# Mutating a minibinder against a DUF1023 domain

The surface covered by the binder comprised an exposed β-strand and the helices and loops on either side of it. It belonged to a DUF1023 domain-containing protein from *Mycolicibacterium moriokaense*. All structures and effects on binding described here were computed, and none was tested experimentally.

Target sequence: MGNFDERQWGISASAVILTDAPSPSFAHDGAAALDDFQAGMRASHDLAAGPSVNTVIGHSYGSTLVGAAGLDGHLDANNVVAVGSPGVLADHASDLSLAPGANVFASRAENDLIGIATYATLGPDPMGQGFGAIPFEAAPGAAGPFGTPTIDAHSSYWSPGNPALLNMGRIIAGRTDVTPPTFTP

Starting binder, 70 residues: MKKYKKARVKSDEEISQLIKELSKYQDVENLLTDVEESDGGYDVVVKFVDDEVLEKVKKAKGYKFVDYEE

Predicted starting complex, target first:
């Protein structure tokens, strides 16, 4: 069985995406497990305490997995966040099957090397205006020689003081008042 | 076995700190959270890879985690 257990889902998907030239097929292979996992998390919530805000963040090719989960089935999330994304397979945020009233957010550091991969095989840049996500500010990340993009910028979203990290905390808390980006792809 | 843990935090800035600390010890390519606001703060359910990561995050910032099974 193509099991996508909790441990395998979180670690295996990341390792495959970062170490292999990813294709849509492995994202689709993980999509049902992600949907089931999210449904289980929601179902475990104490309904007597009130409704919860469910957020799924995908970084890099992890965002492509999130896209597949929203396209192949239903991803029961109030917020989806794509950071440093090469694409989420969808042409528009509204194509994803999410919880009612869900928001899709996107951000990419200006110097993130992953920007080279957008519009290749995984769909449009989720931060782009035509995709329909809410873009948010991220620090530009480290630039290489002659202002070239870098892998360090691709890993910078979790750094202390990065607006992306602050904005993700807001989104997880259920806020939508993210800071606007200073970079537009 | 459960890989979800619940942490109590006071603000969205502390949520940012929590996910930053997680990123030091586990891959955050996919980060799943479920949050409830109550009593002037937040109960944050988050996925952990294993108990070793949980212990490192607890020590780094003094978070208290409980198993999420309520």
């Amino acid at each position: 069985m193509g099991n996508f257990d909790e441990r395998q889902w979180g670690i295996s998907a990341s390792a495959v995406i970062l170490t292999d030239a990813p294709s849509p097929s492995f994202a689709h292979d993980g999509a049902a497990a992600l949907d089931d996992f999210q449904a289980g998390m929601r179902a475990s919530h104490d309904l007597a305490a009130g409704p919860s805000v469910n957020t799924v963040i995908g970084h890099s090719y992890g965002s492509t997995l999130v896209g597949a989960a929203g396209l192949d089935g239903h991803l029961d999330a109030n917020n989806v966040v794509a950071v440093g994304s090469p694409g989420v397979l969808a042409d528009h945020a509204s194509d994803l099957s999410l919880a009612p009233g869900a928001n899709v957010f996107a951000s990419r550091a200006e110097n993130d090397l992953i920007g080279i991969a957008t519009y290749a095989t995984l769909g449009p840049d989720p931060m782009g205006q035509g995709f329909g996500a809410i873009p948010f500010e991220a620090a530009p990340g480290a630039a290489g020689p002659f202002g070239t993009p870098t892998i360090d910028a691709h890993s910078s979203y979790w750094s202390p003081g990065n607006p992306a990290l602050l904005n993700m905390g807001r989104i997880i808390a259920g806020r939508t008042d993210v800071t606007p980006p200073t970079f537009t792809p | 076995m459960k890989k979800y843990k619940k942490a109590r935090v006071k603000s969205d800035e502390e949520i940012s700190q929590l996910i930053k600390e997680l990123s030091k010890y586990q891959d955050v390519e996919n980060l799943l959270t479920d949050v409830e606001e109550s009593d002037g703060g937040y109960d944050v359910v988050v996925k952990f890879v294993d108990d070793e990561v949980l212990e490192k995050v607890k020590k780094a910032k003094g978070y208290k985690f409980v198993d999420y099974e309520e």

Binder residues 29–35, largely its second strand, paired with target residues Val53–His59. The binder's first helix lay against the target's Trp158–Arg175 region, while its sheet faced target Phe37 and Met41. Each step was compared with the incumbent, the best design so far. Below, mutated residues are the binder's, and the partners they contact are the target's.

## Step 1: Ser16Glu, Glu29Phe, Leu32Ala, Glu36Asp

Helical Ser16 hydrogen-bonded to the backbone of target Leu165 and Gly169, and Glu29 paired with His59. Leu32 lay against Phe37 and Met41, while Glu36 was peripheral. Following these mutations, the complex showed essentially unchanged predicted binding. In a shifted pose, Glu16 lost the hydrogen bonds and Ala32 kept only Met41, but Phe29 reached Ile57 and Trp158, perhaps compensating. The starting design remained the incumbent.

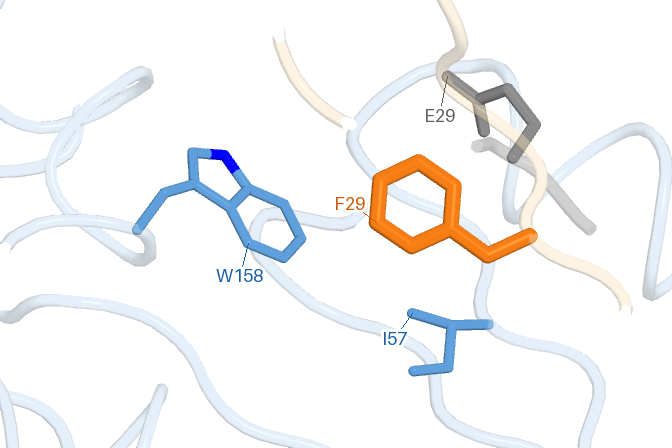
Glu29Phe near target Ile57 and Trp158, with the old side chain gray, the new one orange and target residues blue. Each close-up shows one of several predicted models, with close polar atoms joined by dashes; a bond that most other predictions lack is treated as absent in the text.

## Step 2: Ser16Trp, Val28Met, Lys47Leu, Val49Phe

Ser16 sat against target Leu165, Val28 against Trp158 and Lys47 against Phe37; Val49 had no lasting partner. The variant lost much of its predicted affinity. No reliable complex emerged, although tryptophan may have been too bulky for a site so near the target backbone.

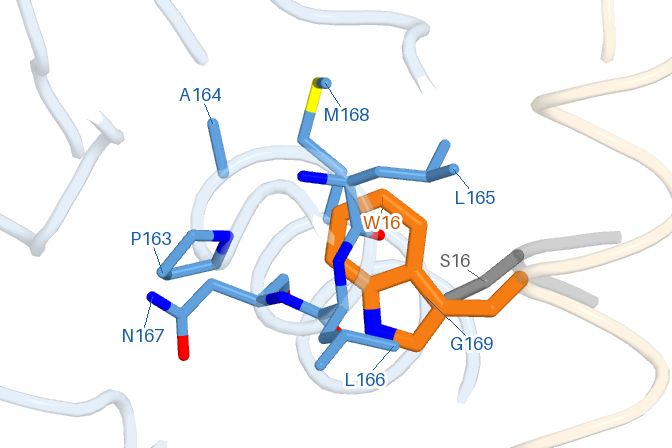
Ser16Trp, overlaid on the earlier pose, beside target Leu165, Leu166 and Gly169.

## Step 3: Tyr4Trp, Leu31Tyr, Thr33Ser

Tyr4, on the first strand, touched target Phe37 and Met41. Leu31 and Thr33 paired with Ile57 and Thr55, and Thr33 also met Ile172. Introducing these mutations brought a steep decline in predicted binding. The variant could not be placed dependably; replacing Leu31 and removing the Thr33 methyl group may have unsettled the pairing strand.

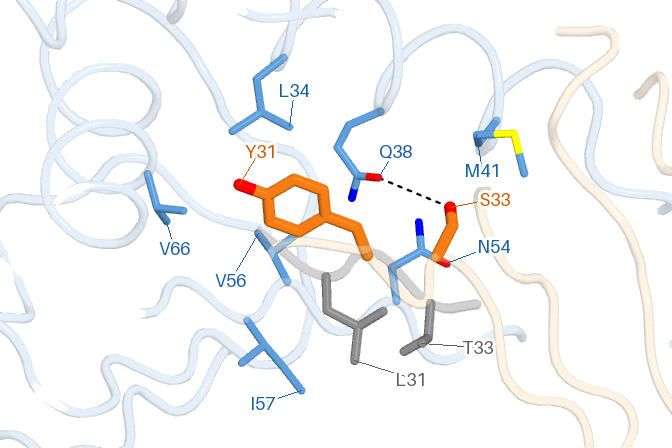
Leu31Tyr and Thr33Ser with target Asn54, Val56 and Ile57.

## Step 4: Asp12Gln, Lys20Asn, Leu31Ile, Val35Pro

On the helix, Asp12 formed a salt bridge with target Arg175 and Lys20 rested on Pro160 and Leu165. Leu31 and Val35 paired with Ile57 and Val53. The predicted interaction suffered severely, leaving no credible pose. Proline lacks a backbone amide hydrogen and fits strands poorly, making Val35Pro a plausible contributor.

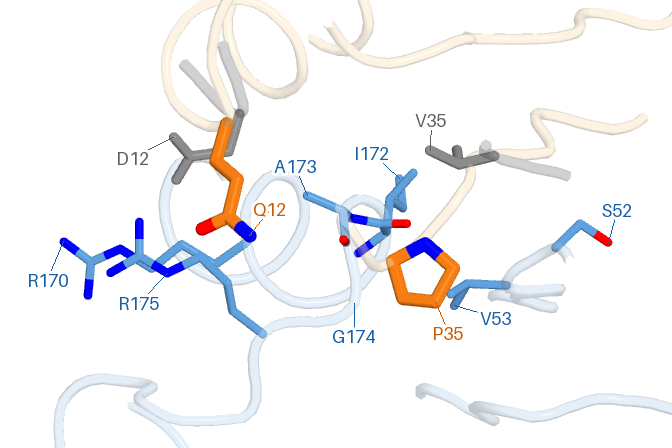
Asp12Gln and Val35Pro, overlaid on the earlier pose, near target Val53, Ile172 and Arg175.

## Step 5: Lys20Glu, Val28Glu, Tyr42His

Lys20 covered target Pro160 and Leu165, loop residue Val28 touched Trp158, and third-strand Tyr42 met Ala173. The predicted outcome was a large loss of affinity. The binder's position was uncertain, but carboxylates would be expected to suit this nonpolar patch poorly.

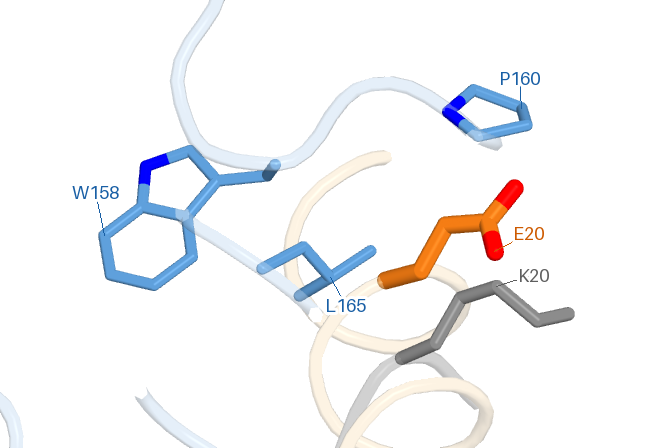
Lys20Glu beside target Trp158, Pro160 and Leu165.

## Step 6: Lys3His, Tyr4Arg, Glu29Asp, Glu36Asp

Lys3 had no persistent partner and Glu36 only grazed the target. Tyr4 touched Phe37 and Met41, and Glu29 paired with His59. Carrying these mutations, the binder was predicted to be about as strong as the incumbent, which stayed. Despite a pose shift, Arg4 kept tyrosine's contacts and hydrogen-bonded to Ser44, while Asp36 bonded to His45. Asp29 retained its backbone pairing, so the main attachments apparently survived.

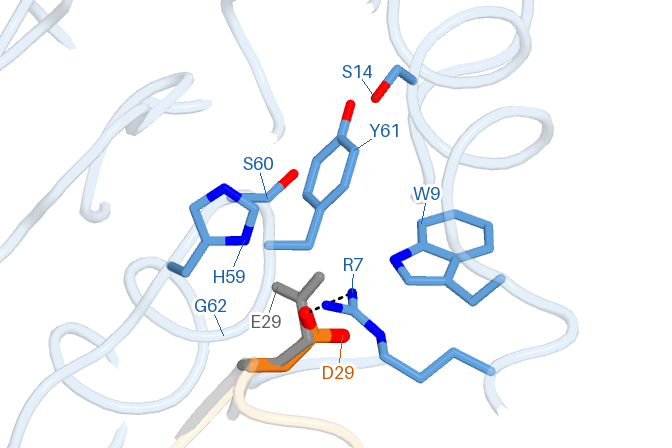
Glu29Asp near target Ser14, His59 and Gly62.

## Step 7: Tyr4Phe, Lys20Ser, Leu31Gln

Tyr4 lay on target Phe37 and Met41, Lys20 on Pro160 and Leu165, and Leu31 on Ile57. After these mutations, the modelled complex showed greatly impaired binding. Ser20 bonded to the Trp158 backbone, but Phe4 and Gln31 disengaged as the pose shifted. Binder residues 29 and 30 also lost contacts, suggesting that this end of the strand had peeled away.

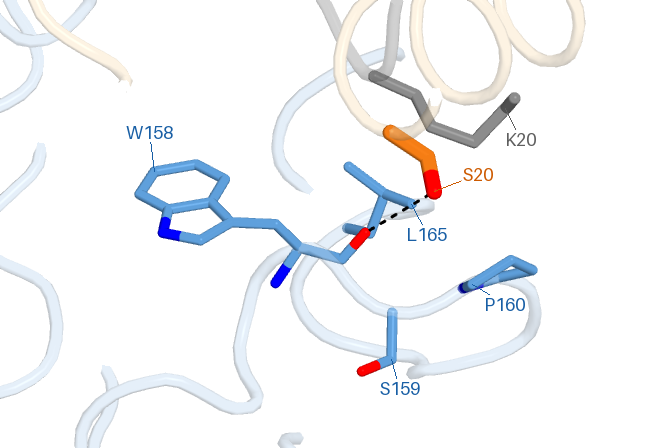
Lys20Ser with target Trp158, Pro160 and Leu165.

## Step 8: Ile15Leu, Ser16Glu, Leu32Arg, Thr33Ala

Ile15 nestled against target Gly169, Ile172 and Ala173, with Ser16 beside Leu165. Leu32 faced Phe37 and Met41, and Thr33 touched Ile172. The variant's predicted affinity fell sharply, and no trustworthy pose was obtained. Since Glu16 had been tolerated in step 1, altered packing around Ile172 was one possible cause.

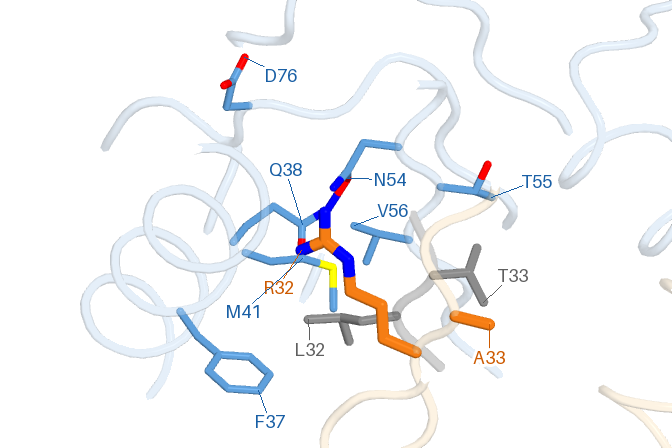
Leu32Arg and Thr33Ala, overlaid on the earlier pose, near target Met41, Thr55 and Val56.

## Step 9: Glu29Gly, Asn30Ile, Leu32Arg

Glu29 paired with target His59, Asn30 hydrogen-bonded to the Gly62 backbone, and Leu32 touched Leu34, Phe37, Gln38 and Met41. Introducing these mutations improved predicted binding, and the variant became the incumbent. Gly29 kept the backbone pairing, while Ile30 reached Trp9, Gly62, Leu65 and Val66. Arg32 lay along Met41 and Val56 and hydrogen-bonded to Gln38. Filling a nonpolar pocket with isoleucine may have helped, though no mutation was tested alone.

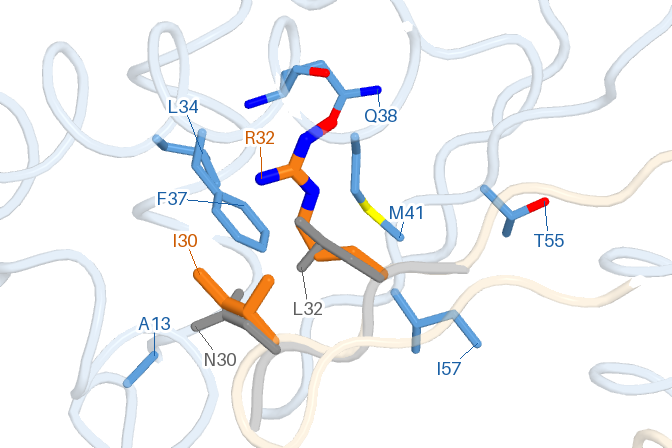
Leu32Arg and Asn30Ile among target Phe37, Gln38, Met41 and Ile57.

## Step 10: Asp12Asn, Val35Ala, Glu36Ala, Val49Thr

Asp12 was salt-bridged to target Arg175, and Val35 paired with Val53 while touching Ile172. Glu36 and Val49 made only glancing contacts. The modelled interaction suffered heavily. The binder adopted another pose, in which Asn12 still bonded to Arg175 but Ala35 had left both partners. Alanine, smaller and less suited to strands, may have loosened this anchor.

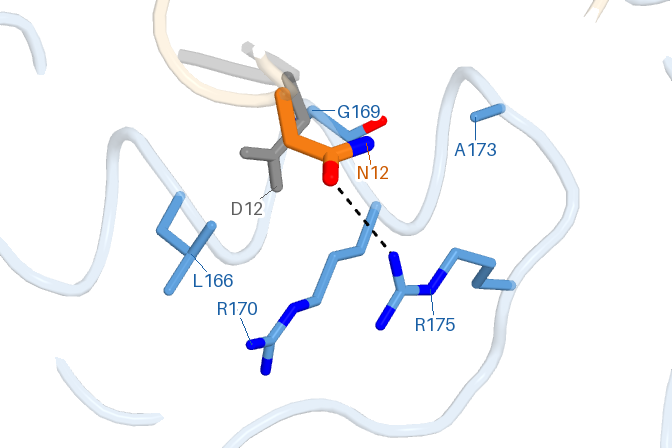
Asp12Asn, with the old binder overlaid on the new pose, near target Gly169, Arg170 and Arg175.

## Step 11: Asp34Glu, Glu36Leu, Glu69Asp

In the incumbent, Asp34 formed a salt bridge with target Arg42 and hydrogen bonds with His45, Ser52 and Asn54. Glu36 and Glu69 brushed His45 and Ser44. The prediction was a major loss of affinity. In a different pose, Glu34 bonded to target Ser12 and Leu36 met Trp9 and Ser12. Glutamate's extra methylene may not have fitted the polar network around aspartate.

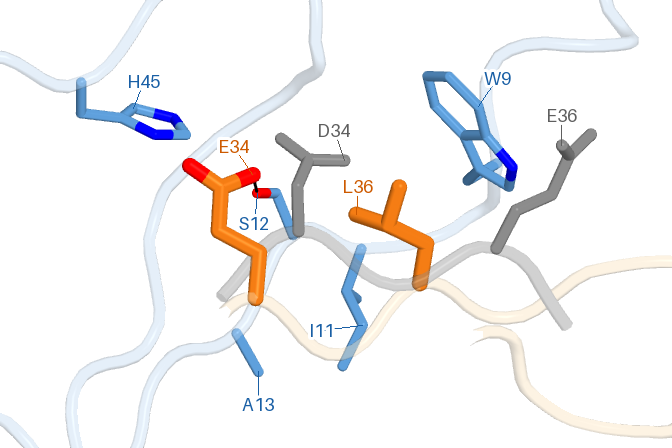
Asp34Glu and Glu36Leu, with the old binder overlaid on the new pose, near target Trp9, Ser12 and His45.

## Step 12: Ile15Tyr, Ser16Phe, Arg32Phe, Val45Leu

Ile15 and Ser16 fitted against the target helix bearing Leu165 and Ile172. Arg32 bonded to Gln38, and third-strand Val45 touched His45. With these mutations, the binder was predicted to be far weaker than the incumbent. No convincing complex formed, possibly because adjacent aromatic rings crowded the closely packed helices.

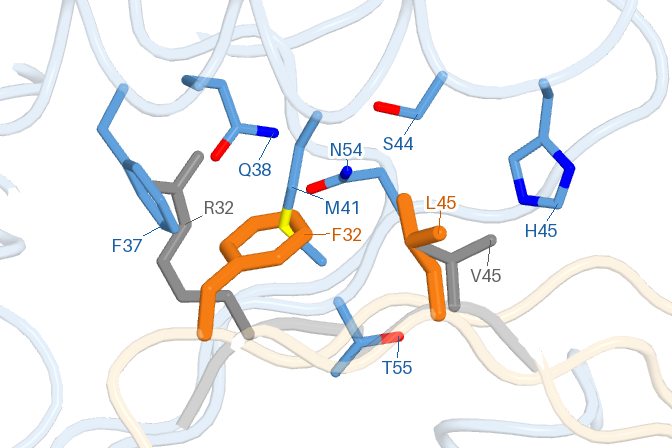
Arg32Phe and Val45Leu, overlaid on the earlier pose, near target Gln38, Met41 and His45.

## Step 13: Asp12Glu, Ile15Asn, Arg32Asn

Asp12 engaged target Arg175, Ile15 covered Gly169, Ile172 and Ala173, and Arg32 spanned Gln38, Met41 and Val56. Following these mutations, computed binding was badly impaired. In the new pose Glu12 preserved the salt bridge, but Asn15 lost Ile172 and Asn32 retained only Met41. The charge pair apparently could not make up for the lost packing.

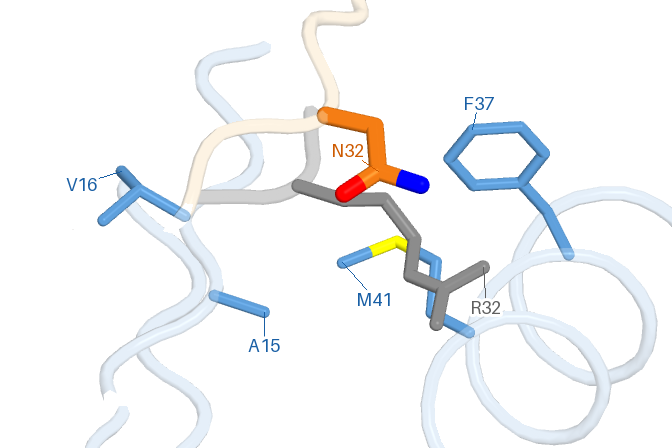
Arg32Asn, with the old binder overlaid on the new pose, near target Phe37 and Met41.

## Step 14: Ser16Asn, Lys20Leu, Val45Glu

Ser16 bonded to the backbone of target Leu165, Lys20 lay over Leu165 and Pro160, and Val45 met His45. The variant was predicted to lose a great deal of affinity. Without a reliable pose, the contacts offered no explanation.

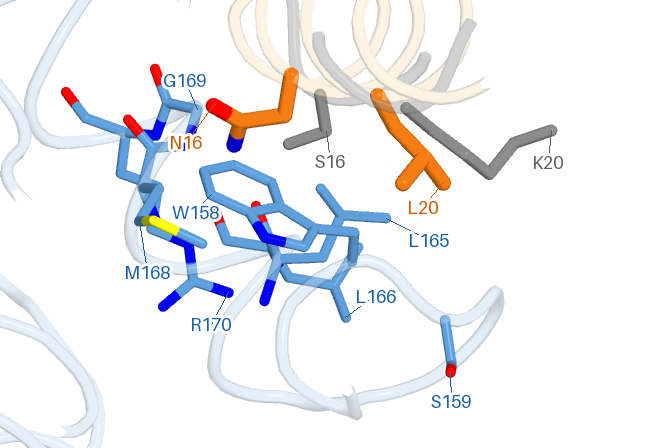
Ser16Asn and Lys20Leu, overlaid on the earlier pose, near target Trp158, Leu165 and Gly169.

## Step 15: Asp12Leu, Lys20Met, Ser23Met, Thr33Val

Along the helix, Asp12 met target Arg170 and Arg175, Lys20 met Pro160 and Leu165, and Ser23 met Trp158. Thr33 paired with Thr55 and touched Ile172. Introducing these mutations produced a large improvement in predicted binding and a new incumbent.

The pose shifted, and Leu12 lay against both arginines without a salt bridge. Met20 added Trp158 to its contacts, Met23 stayed on that ring, and Val33 kept threonine's partners. Elsewhere, binder Glu13 reached Leu166 and Ile30 reached Phe37, although Tyr4 left Met41. Burying nonpolar groups in place of polar ones probably helped, but the individual contributions could not be separated.

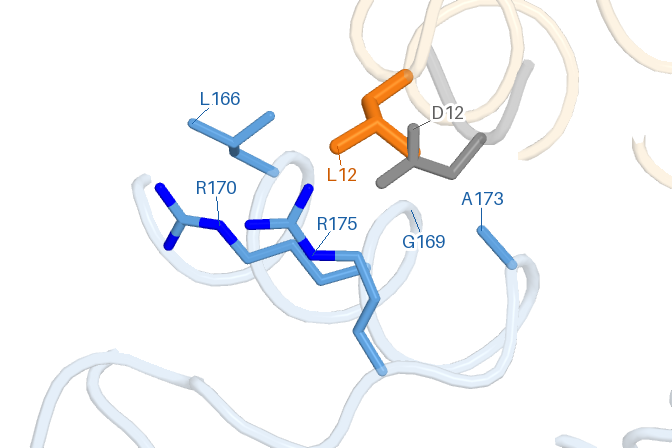
Asp12Leu beside target Gly169, Arg170 and Arg175.

## Step 16: Leu12Ala, Glu13Asp, Ser16Asn, Asp27Glu

Leu12 touched target Arg170 and Arg175, Glu13 touched Leu166, and Ser16 bonded to Leu165. Loop residue Asp27 skimmed Phe4 and Arg7. The predicted interaction deteriorated greatly. Asn16 bonded to the Gly169 backbone instead, while Ala12 and Glu27 lost contact and Asp13 nearly did. Shortening residues 12 and 13 probably weakened the helix's hold.

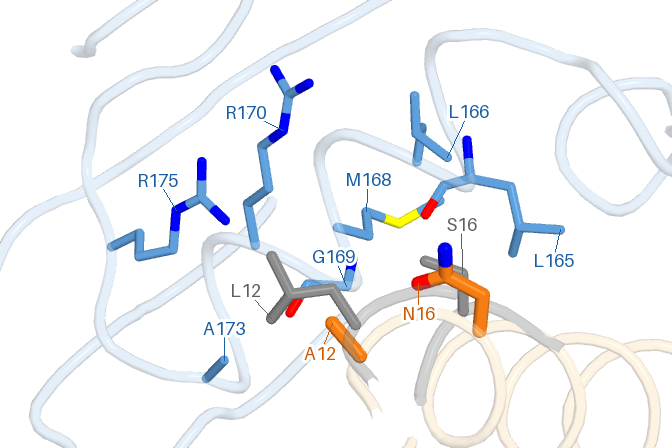
Ser16Asn and Leu12Ala with target Leu165, Gly169, Arg170 and Arg175.

## Step 17: Met23Ser, Ile30Thr, Val35Ser

Met23 rested on target Trp158, Ile30 sat among Phe37, Gly62, Leu65 and Val66, and Val35 touched Ile172. The computed outcome was a large drop in affinity. In a shifted pose, Thr30 kept only Gly62, and Ser23 still met Trp158 but neighbouring Met20 did not. Ser35 gained a hydrogen bond to the Ile172 backbone, which seemingly did not repay the lost hydrophobic burial.

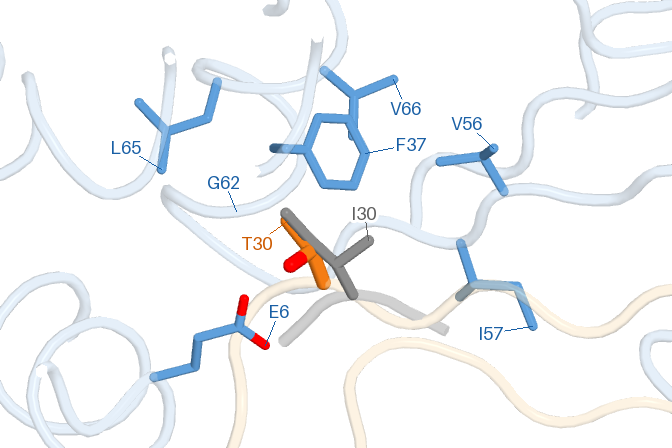
Ile30Thr among target Phe37, Gly62, Leu65 and Val66.

## Step 18: Tyr4Ile, Ser16Ala, Met20Gln, Val35Ile

Tyr4 touched target Ser44, Ser16 bonded to Leu165, Met20 bridged Trp158, Pro160 and Leu165, and Val35 paired with Val53. Carrying these mutations, the binder was expected to be much weaker than the incumbent. It moved to another pose, with Ile4 detached, Ala16 lacking the hydrogen bond and Gln20 retaining only Trp158. Ile35 paired with target Ala13 instead, suggesting that the original strand pairing had been disrupted.

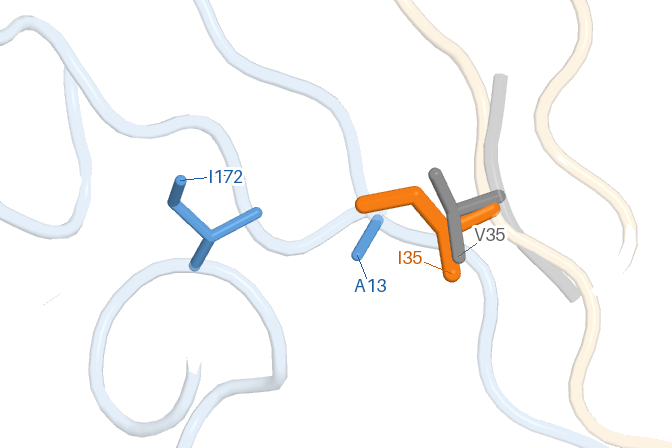
Val35Ile, with the old binder overlaid on the new pose, near target Ala13 and Ile172.

## The resulting design and what the target wanted

The best design came from step 15 and combined Glu29Gly, Asn30Ile and Leu32Arg with Asp12Leu, Lys20Met, Ser23Met and Thr33Val. Its interface was modelled with confidence, and its predicted binding far exceeded that of the starting design.

Final sequence: MKKYKKARVKSLEEISQLIMELMKYQDVGILRVDVEESDGGYDVVVKFVDDEVLEKVKKAKGYKFVDYEE

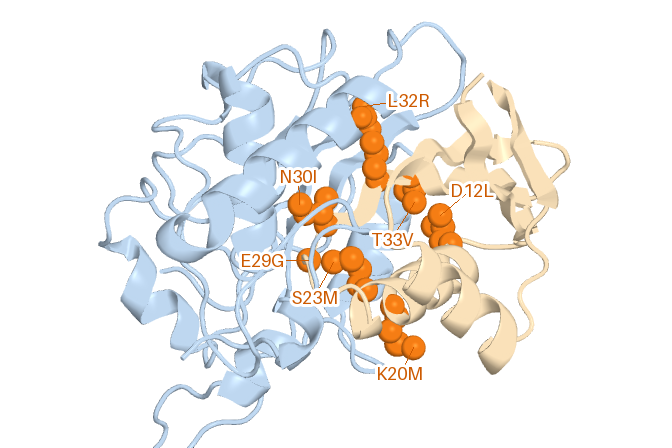
The final complex, with the target pale blue, the binder pale orange and side chains that differ from the start as orange spheres.

Because mutations always came in groups, the preferences at single positions remained inferences. The predictions favored an intact binder strand along target Val53–His59, with isoleucine at position 30 filling the pocket of Phe37, Leu65 and Val66, and valines at 33 and 35 against Ile172. Between them, Arg32 and Asp34 suited the polar surroundings of target Asn54. Position 29 contributed mainly backbone and tolerated varied side chains.

On the binder helix, the predictions favored leucine at 12 against the target arginines, isoleucine at 15 against Gly169 and Ile172, a small serine at 16 beside Leu165, and flexible methionines at 20 and 23 over Trp158. They disfavored designs with aromatic residues at 15 or 16, short polar residues or glutamate at 20, or any tested replacement of Ile15, Leu31, Asp34 or Val35. Overall, the models preferred closely fitted nonpolar side chains around preserved backbone pairing.